# Changing an antibody Fv against lentiviral Rev

The target is the lentiviral protein Rev: MPLGPEERRLLRLIAFLYRSNPYPSVEGTARQRRRARRRWKNRQKQIYALAERIWGTRQEDQLVQAIDQLVLDTQHLVTQQLPDPPSQA

The starting antibody Fv is: VH: EVQLVESGGGLVQPGGSLRLSCAASGFDFEFSMMHWVRQATGKGLEWVSGILPKFLKLYPDSVKGRFTISRENAKNSLYLQMNSLRAGDTAVYYCARGDLRNPDSLFDMDVWGQGTTVTVSS VL: DIQMTQSPSTLSASVGDRVTITCRASQSIGDNLAWYQQKPGKAPKLLIYKANRLQSGVPSRFSGSGSGTEFTLTISSLQPDDFATYYCKQNIIYWTFGQGTKVEIK

Structure prediction before any mutation:
Amino acid sequence: MPLGPEERRLLRLIAFLYRSNPYPSVEGTARQRRRARRRWKNRQKQIYALAERIWGTRQEDQLVQAIDQLVLDTQHLVTQQLPDPPSQA
Amino acid sequence: EVQLVESGGGLVQPGGSLRLSCAASGFDFEFSMMHWVRQATGKGLEWVSGILPKFLKLYPDSVKGRFTISRENAKNSLYLQMNSLRAGDTAVYYCARGDLRNPDSLFDMDVWGQGTTVTVSS
Amino acid sequence: DIQMTQSPSTLSASVGDRVTITCRASQSIGDNLAWYQQKPGKAPKLLIYKANRLQSGVPSRFSGSGSGTEFTLTISSLQPDDFATYYCKQNIIYWTFGQGTKVEIK
């Protein structure tokens, strides 16, 4: 299947979501760096899981189109749906 | 040190099949986009497949239905299954990484292997 | 599909010359363009991403400019290590490369 409009939208969404989860700096103690990398990985997995859900629902005609409209406004929804790691630093 | 090493190239007859492998090391393979890019002798570069960490596999029309990209994250390995091979598939095949840690270049290929040669000859 | 056309196909230059290579997209790609360098028998190397951002470890004599449909790679003072073939690549619809520009001594 060639790269179509739906795949472009998904790739754009993935790029947008990954920009919201910057890779952590190398500053801090070894323990702080390990925690930050673990947080980053967990959020990456959640971003990819969200993209996978949206991709899976595109097989349903009308629902896929409605979800695509929500992608433009997902900055609010994605922020609320990404769990914060424990802030017990 | 980040490294990609391709293998599995060789000589094959038209209509045949071949499976390429790419062994990755020195980075979190699970958090990378991976690509195959080919180059015929004396010709330019042609993207032939891409894969995100889990499910999304991407192909141009020239290979769609004949080539299948896959990965085993636990083994840090990327694969390309090539079926129904044609003379026009003769090329050096590179595997390449898109680093998801840099979202401004995540669709660009910042690390490349040295290539494996596929020759399709009657 | 988005076609990427490079010019010139080959250029001859001397060490110290300012070299400019152009790349044109068949439709607007914003800043979604990268430049790669390839030497004979070697894999390509990423030089520039997002039209004008220098990849880590790439000398500052390389620069990129442009947006939309017209892009330029510039080498401010050509060095012996820079004799190679250069490719542009778009990453918005498929991943397509330009035909390449070979930079030769002379």

Numbering is sequential along each chain. Antibody residues are marked VH or VL, and unmarked residues belong to Rev.

The site spans two helical stretches. One offers nonpolar Leu11, Ala15 and Tyr18 among arginines, and the other presents Trp40, Tyr48 and Trp55. VH supplies most contacts, while VL reaches Rev's N-terminus.

All structures and outcomes are computed, not measured, with binding judged by how a structure prediction model scores each variant's interface. Each round modifies the incumbent, the best design so far.

## Round 1: VL Ile93→Asp

VL Ile93, in CDR-L3, rests against Arg8. Aspartate here is predicted to be tolerated, with no clear gain, so the starting design stays. The new salt bridge to Arg8 may merely offset the cost of stripping water from the charges.

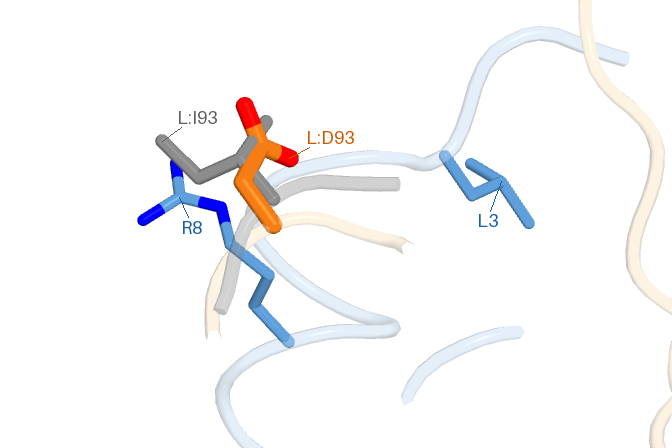
VL Ile93→Asp near Leu3 and Arg8, with the old side chain gray, the new one orange and Rev residues blue. Here and below, any dashes link polar atoms that lie close in one sampled model; only those that persist from model to model count as bonds in the text.

## Round 2: VH Leu52→Arg

VH Leu52, in CDR-H2, grazes Leu11 and Ile14. Arginine is predicted to be severely damaging and is dropped. The model cannot place the variant reliably, but a long, charged side chain probably suits this nonpolar spot poorly.

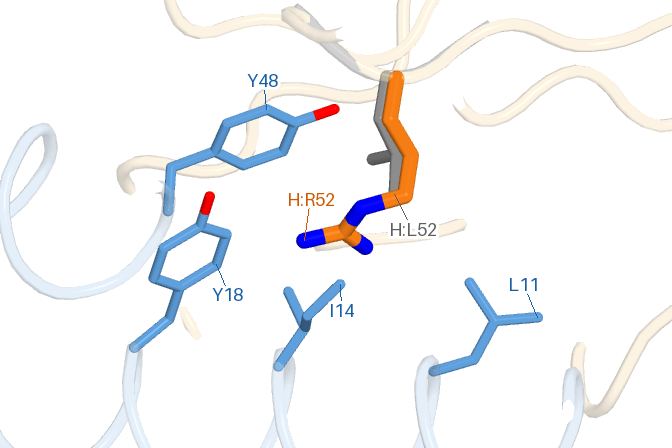
VH Leu52→Arg, overlaid on the earlier pose, with Leu11, Ile14, Tyr18 and Tyr48.

## Round 3: VH Pro53→Asn

VH Pro53 lies against Tyr48. The asparagine variant comes out behind in the prediction, and proline stays. Its binding geometry is uncertain, though a polar amide may be a poorer partner for the tyrosine ring.

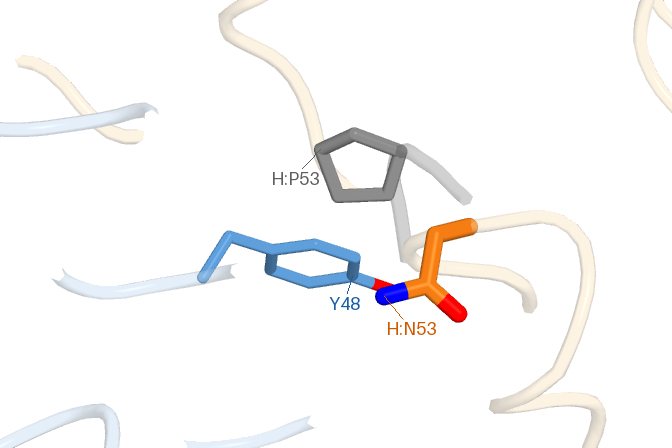
VH Pro53→Asn, overlaid on the earlier pose, beside Tyr48.

## Round 4: VH Ser105→Leu

VH Ser105, in CDR-H3, has no consistent partner on Rev. Leucine is predicted to boost binding and joins the incumbent. It finds no partner either, but VL Ile93 gains Glu7 and Leu11. Any benefit seems indirect, perhaps through loop shape.

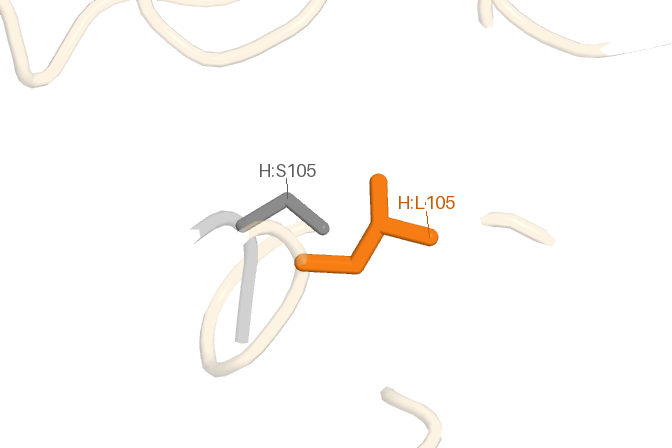
VH Ser105→Leu, with no Rev residue near enough to draw.

## Round 5: VH Arg101→Lys / VH Asp110→Val / VL Ile93→Asn

VH Arg101 touches Tyr23 and Trp40, VH Asp110 has no regular contact, and VL Ile93 meets Glu7, Arg8 and Leu11. The combination is superior by the score and is carried forward.

VH Lys101 keeps only Tyr23, VH Val110 stays clear of Rev, and VL Asn93 brushes Leu3 and Arg8. Elsewhere, VH Asp28 hydrogen-bonds to Tyr23, while VH Leu52 and the VH Phe31 backbone engage Tyr48. This resettling may explain the gain, but no single change can be credited.

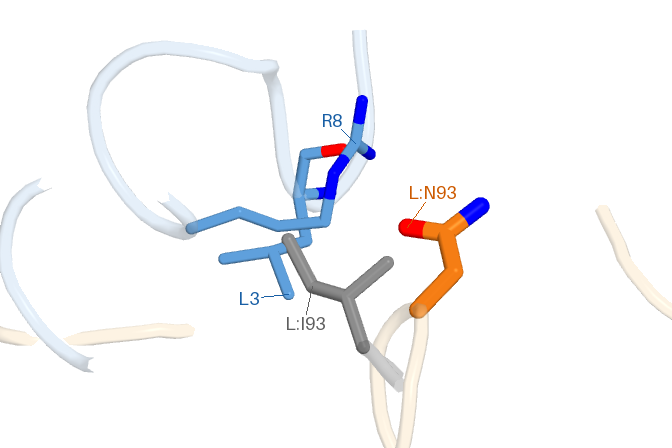
VL Ile93→Asn near Leu3 and Arg8, with the old binder overlaid on the new pose.

## Round 6: VH Asp28→Pro / VH Leu52→Gly / VL Tyr94→Phe

VH Asp28 bonds to Tyr23 and Lys41, and VH Leu52 touches Tyr48. VL Tyr94 covers Pro2 and Leu3, hydrogen-bonding to the latter's backbone. The variant is far less likely to bind, by the model, and is discarded. No dependable complex emerges. Beyond removing contact groups, proline and glycine could disturb their loops.

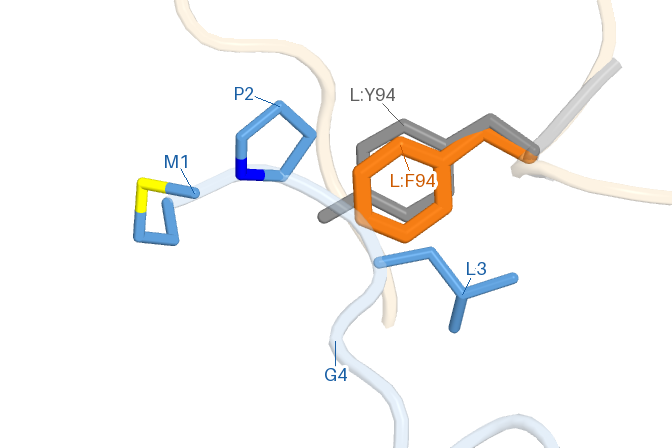
VL Tyr94→Phe, overlaid on the earlier pose, beside Met1 through Gly4.

## Round 7: VH Asp28→Glu / VH Leu52→Asn / VH Phe107→Met

VH Asp28 holds Tyr23 and Lys41, VH Leu52 meets Tyr48, and VH Phe107 covers Leu11, Ile14 and Ala15. Together the changes are predicted to diminish binding, so the incumbent stands.

VH Glu28 keeps the salt bridge but loses the hydrogen bond, and VH Met107 retains the same partners. VH Asn52 only skims Ile14 and Tyr48, and VH Phe31 leaves Tyr48. A looser grip on that ring may outweigh a new VH Lys54 salt bridge to Glu52.

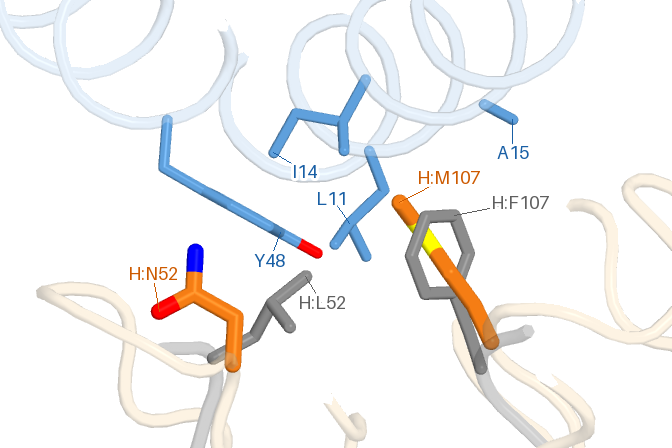
VH Phe107→Met / VH Leu52→Asn with Leu11, Ile14, Ala15 and Tyr48.

## Round 8: VH Leu100→Ala / VH Phe107→Leu / VL Tyr94→Phe

VH Leu100 touches Tyr23, and its backbone bonds to Tyr18. VH Phe107 spans Leu11, Ile14 and Ala15, while VL Tyr94 holds Pro2 and Leu3. The variant comes out level in the prediction and is not adopted.

VH Ala100 preserves the backbone bond, VH Leu107 reaches only Leu11, and VL Phe94 keeps its packing without the hydrogen bond. New contacts, from VH Leu58 to Leu11 and the VL Ile92 backbone to Arg12, may compensate.

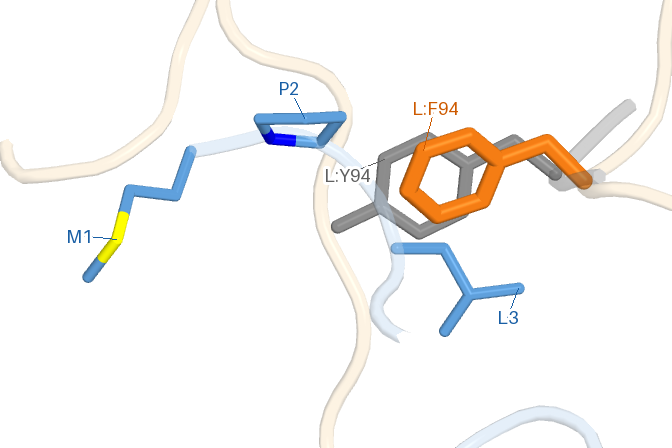
VL Tyr94→Phe beside Met1, Pro2 and Leu3.

## Round 9: VH Leu58→Ser / VH Leu106→Ile / VL Tyr94→Leu

VH Leu58 meets Leu3 and Glu7, VH Leu106 meets Ala15 and Tyr18, and VL Tyr94 holds Pro2 and Leu3. This set is inferior by the score and is left behind.

VH Ile106 keeps its partners, but VH Ser58 hardly reaches Leu3, and VL Leu94 cannot hydrogen-bond to it through its side chain. Thinner coverage of the N-terminus is a plausible cause.

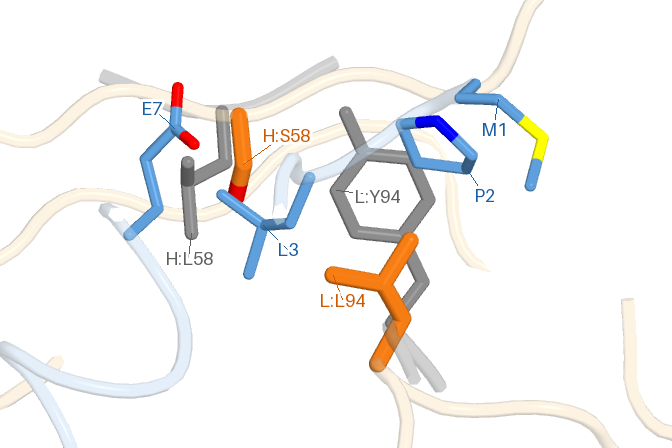
VL Tyr94→Leu / VH Leu58→Ser with Met1, Pro2, Leu3 and Glu7.

## Round 10: VH Phe55→Ile

VH Phe55 bridges the helices, touching Leu10, Ala51, Glu52 and Trp55. Isoleucine is predicted to be damaging, so phenylalanine remains. It gains Tyr48 and a backbone bond to Trp55 but loses Leu10, while backbone bonds to Tyr18 and Tyr48 disappear elsewhere. The longer, flat ring probably spans this gap better.

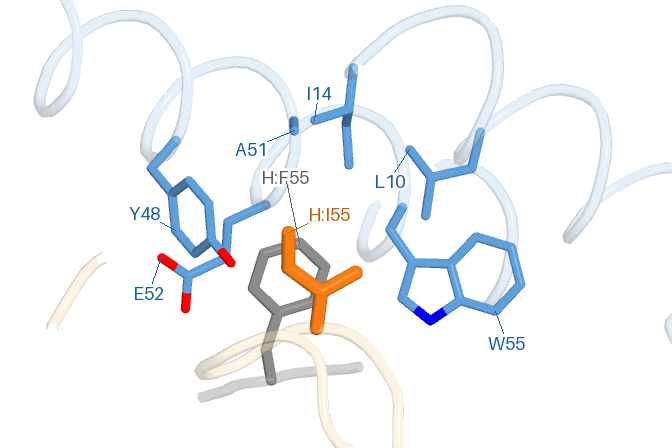
VH Phe55→Ile among Leu10, Ile14, Tyr48, Ala51, Glu52 and Trp55.

## Round 11: VH Leu100→Glu

VH Leu100 contacts Tyr23 with its side chain and Tyr18 with its backbone. Glutamate is predicted to be tolerated, without displacing the incumbent. It exchanges both contacts for Trp40. Along with the alanine in round 8, this suggests a permissive position.

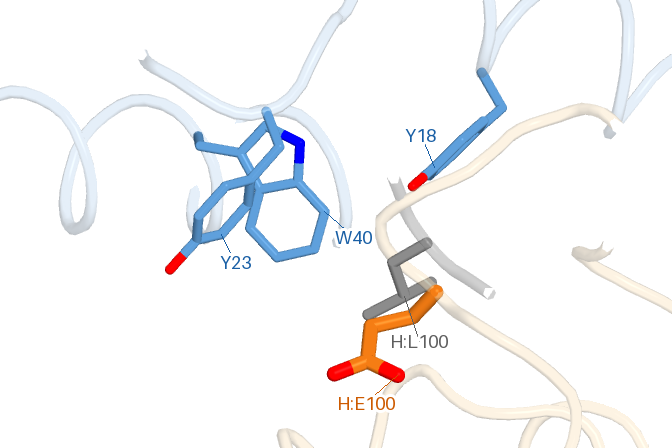
VH Leu100→Glu with Tyr18, Tyr23 and Trp40.

## Round 12: VH Phe107→Leu

VH Phe107 lies across Leu11, Ile14 and Ala15. Leucine, now tried alone, comes out behind in the prediction and is not kept. Again it reaches only Leu11, and VH Phe31 and VH Leu52 lose Tyr48. The smaller side chain seems to underfill the patch, a cost its companion changes may have masked in round 8.

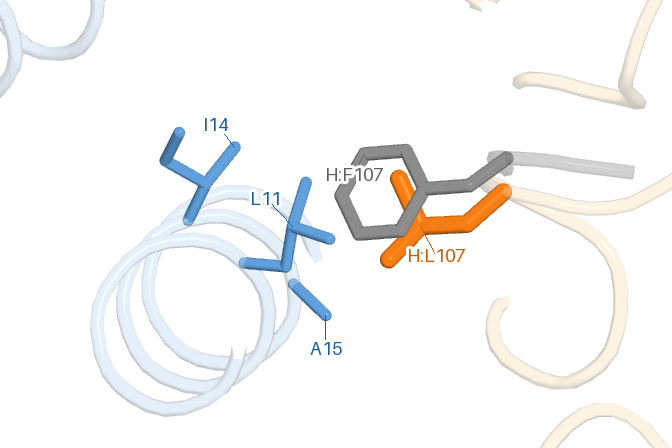
VH Phe107→Leu against Leu11, Ile14 and Ala15.

## Round 13: VH Pro53→Phe

VH Pro53 has Tyr48 as its partner. Phenylalanine is predicted to be advantageous, and this variant becomes the incumbent.

The ring reaches Ile14, Tyr18, Tyr48 and Ala51. The VH Phe31 backbone bond switches from Tyr48 to Tyr18, and the VH Lys54 backbone takes up Tyr48. A large nonpolar group probably fills space between the helices that proline leaves open and asparagine suits poorly.

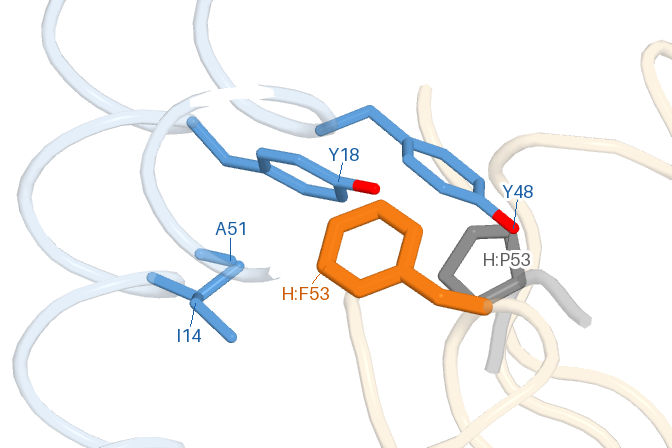
VH Pro53→Phe among Ile14, Tyr18, Tyr48 and Ala51.

## Round 14: VH Asp28→Leu / VH Phe31→Leu / VH Leu106→Arg

VH Asp28 now rests on Trp40, and VH Leu106 on Tyr18. VH Phe31 contacts Trp40, Lys41, Gln44, Lys45 and Tyr48, besides its backbone bond to Tyr18. The variant is less likely to bind, by the model, and is set aside.

VH Leu28 adds Lys41, but VH Leu31 retains only Lys45, and VH Arg106 finds no lasting partner. Lost packing around Rev's aromatic rings is the likely cost.

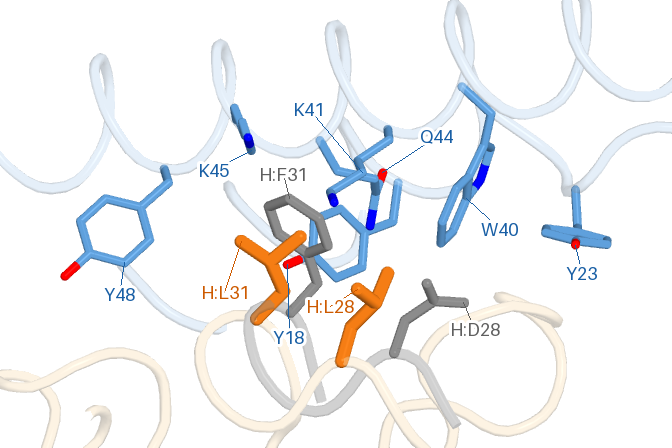
VH Phe31→Leu / VH Asp28→Leu with Tyr18, Trp40, Lys41, Lys45 and Tyr48.

## Round 15: VH Phe31→Tyr / VH Leu52→Ile / VH Phe107→Ala

VH Phe31 lines the helix from Trp40 to Tyr48, VH Leu52 touches Ile14, and VH Phe107 covers Leu11, Ile14, Ala15 and Tyr18. These changes are predicted to diminish binding sharply, and none is retained.

The antibody repositions, with VH Tyr31 keeping only Lys45 and Tyr48, VH Ile52 moving to Leu11, and VH Ala107 out of contact. Losing the ring at VH 107 probably contributes, given round 12.

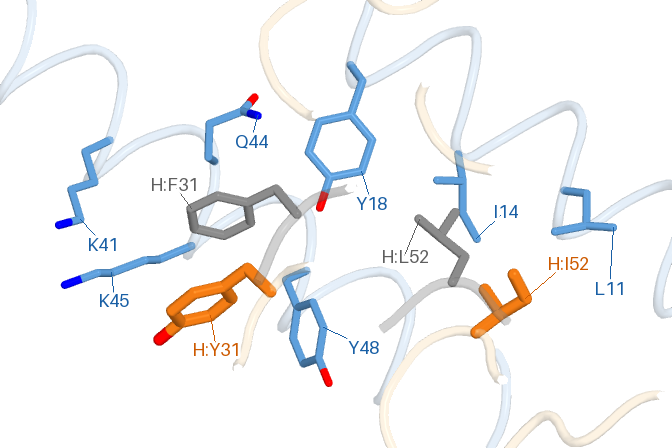
VH Phe31→Tyr / VH Leu52→Ile with Leu11, Ile14, Tyr18, Lys45 and Tyr48.

## Round 16: VH Phe53→Asp / VH Phe55→Leu / VH Leu56→Arg

VH Phe53 sits between the helices, VH Phe55 meets Ala51, Glu52 and Trp55, and VH Leu56 touches Glu7, Leu10, Leu11 and Trp55. The variant is far inferior by the score, leaving the incumbent in place.

In an altered orientation, VH Asp53 loses contact and VH Leu55 just brushes Trp55 and Gln59. VH Arg56 bonds to Glu7 and the Met1 backbone, but these polar links apparently cannot replace a nonpolar core.

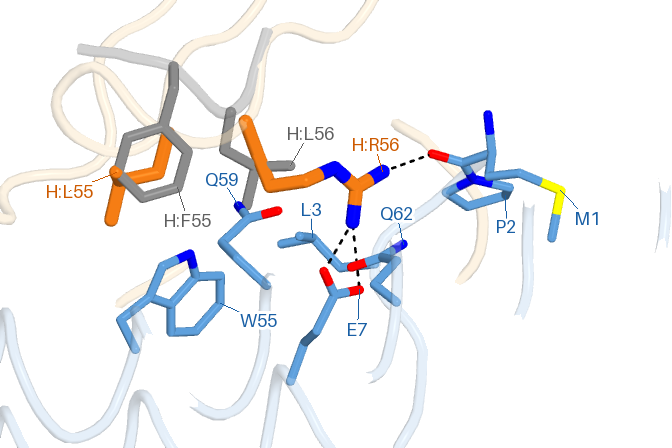
VH Leu56→Arg / VH Phe55→Leu near Met1, Glu7, Trp55 and Gln59, with the old binder overlaid on the new pose.

## Round 17: VH Glu30→Phe / VH Phe31→Met / VL Asn93→Asp

VH Glu30 skims Tyr48, VH Phe31 spans Trp40 to Tyr48, and VL Asn93 hydrogen-bonds to Arg8. The set comes out far behind in the prediction and is dropped.

The Fv docks differently. VH Phe30 meets Tyr48, VH Met31 touches only Tyr18, and VL Asp93 forms no salt bridge with Arg8. A ring at VH 30 seems not to substitute for one at VH 31, although neither change is isolated.

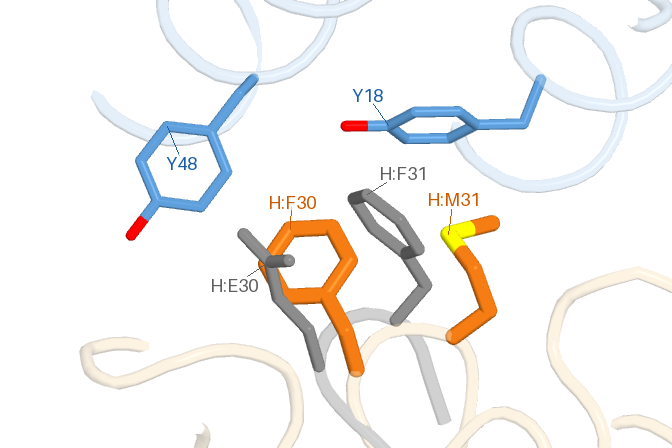
VH Phe31→Met / VH Glu30→Phe near Tyr18 and Tyr48, with the old binder overlaid on the new pose.

## Round 18: VH Asp28→Phe / VH Leu56→Ser / VH Leu106→Ile

VH Asp28 touches Trp40, VH Leu56 nestles among Glu7, Leu10, Leu11 and Trp55, and VH Leu106 meets Tyr18. The combination is predicted to be strongly damaging and is not adopted.

As the antibody moves, VH Phe28 takes Trp40 and Lys41 from VH Phe31, and VH Ile106 slides to Leu11, Arg12 and Ala15. VH Ser56 offers only a hydrogen bond to Trp55. Losing leucine's packing there may help unseat the interface.

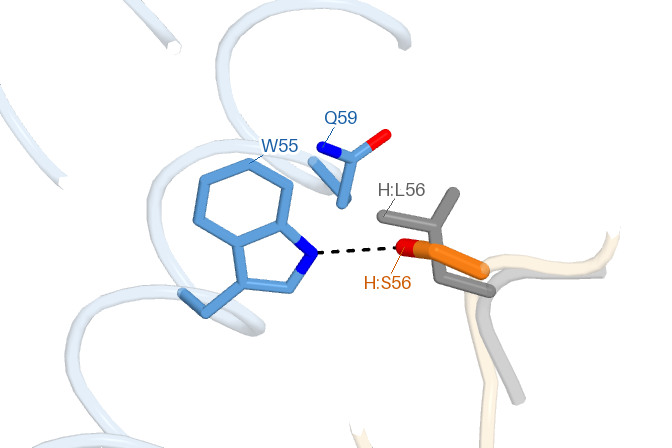
VH Leu56→Ser near Trp55 and Gln59, with the old binder overlaid on the new pose.

## The resulting design

The best design, from round 13, is: VH: EVQLVESGGGLVQPGGSLRLSCAASGFDFEFSMMHWVRQATGKGLEWVSGILFKFLKLYPDSVKGRFTISRENAKNSLYLQMNSLRAGDTAVYYCARGDLKNPDLLFDMVVWGQGTTVTVSS VL: DIQMTQSPSTLSASVGDRVTITCRASQSIGDNLAWYQQKPGKAPKLLIYKANRLQSGVPSRFSGSGSGTEFTLTISSLQPDDFATYYCKQNINYWTFGQGTKVEIK

It carries VH Pro53→Phe / VH Arg101→Lys / VH Ser105→Leu / VH Asp110→Val / VL Ile93→Asn. It is far superior to the start by the score, and its interface is modelled with confidence.

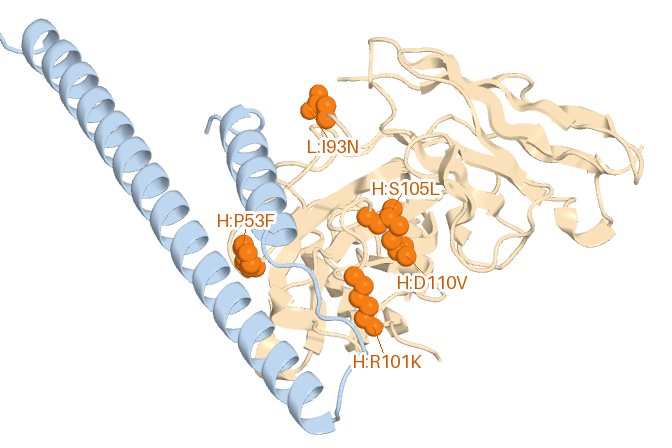
The final complex, with Rev pale blue, the Fv pale orange and side chains that differ from the start as orange spheres.

## What Rev wants from a binder

The predictions favor broad nonpolar coverage of both helices. Single changes support phenylalanine at VH 53 between Tyr18 and Tyr48, at VH 55 beside Trp55, and at VH 107 over Leu11, Ile14 and Ala15. Combined changes suggest, less firmly, keeping VH Phe31 along the Trp40 to Tyr48 face and VH Leu56 against Leu10, Leu11 and Trp55. Leucine is also preferred at VH 52 and, apparently indirectly, at VH 105.

The rim appears more forgiving, with room for polar side chains at VH 100 and VL 93. The predictions disfavor shrinking the central rings, placing charge in the nonpolar patch of CDR-H2, and trading its packing for salt bridges or hydrogen bonds.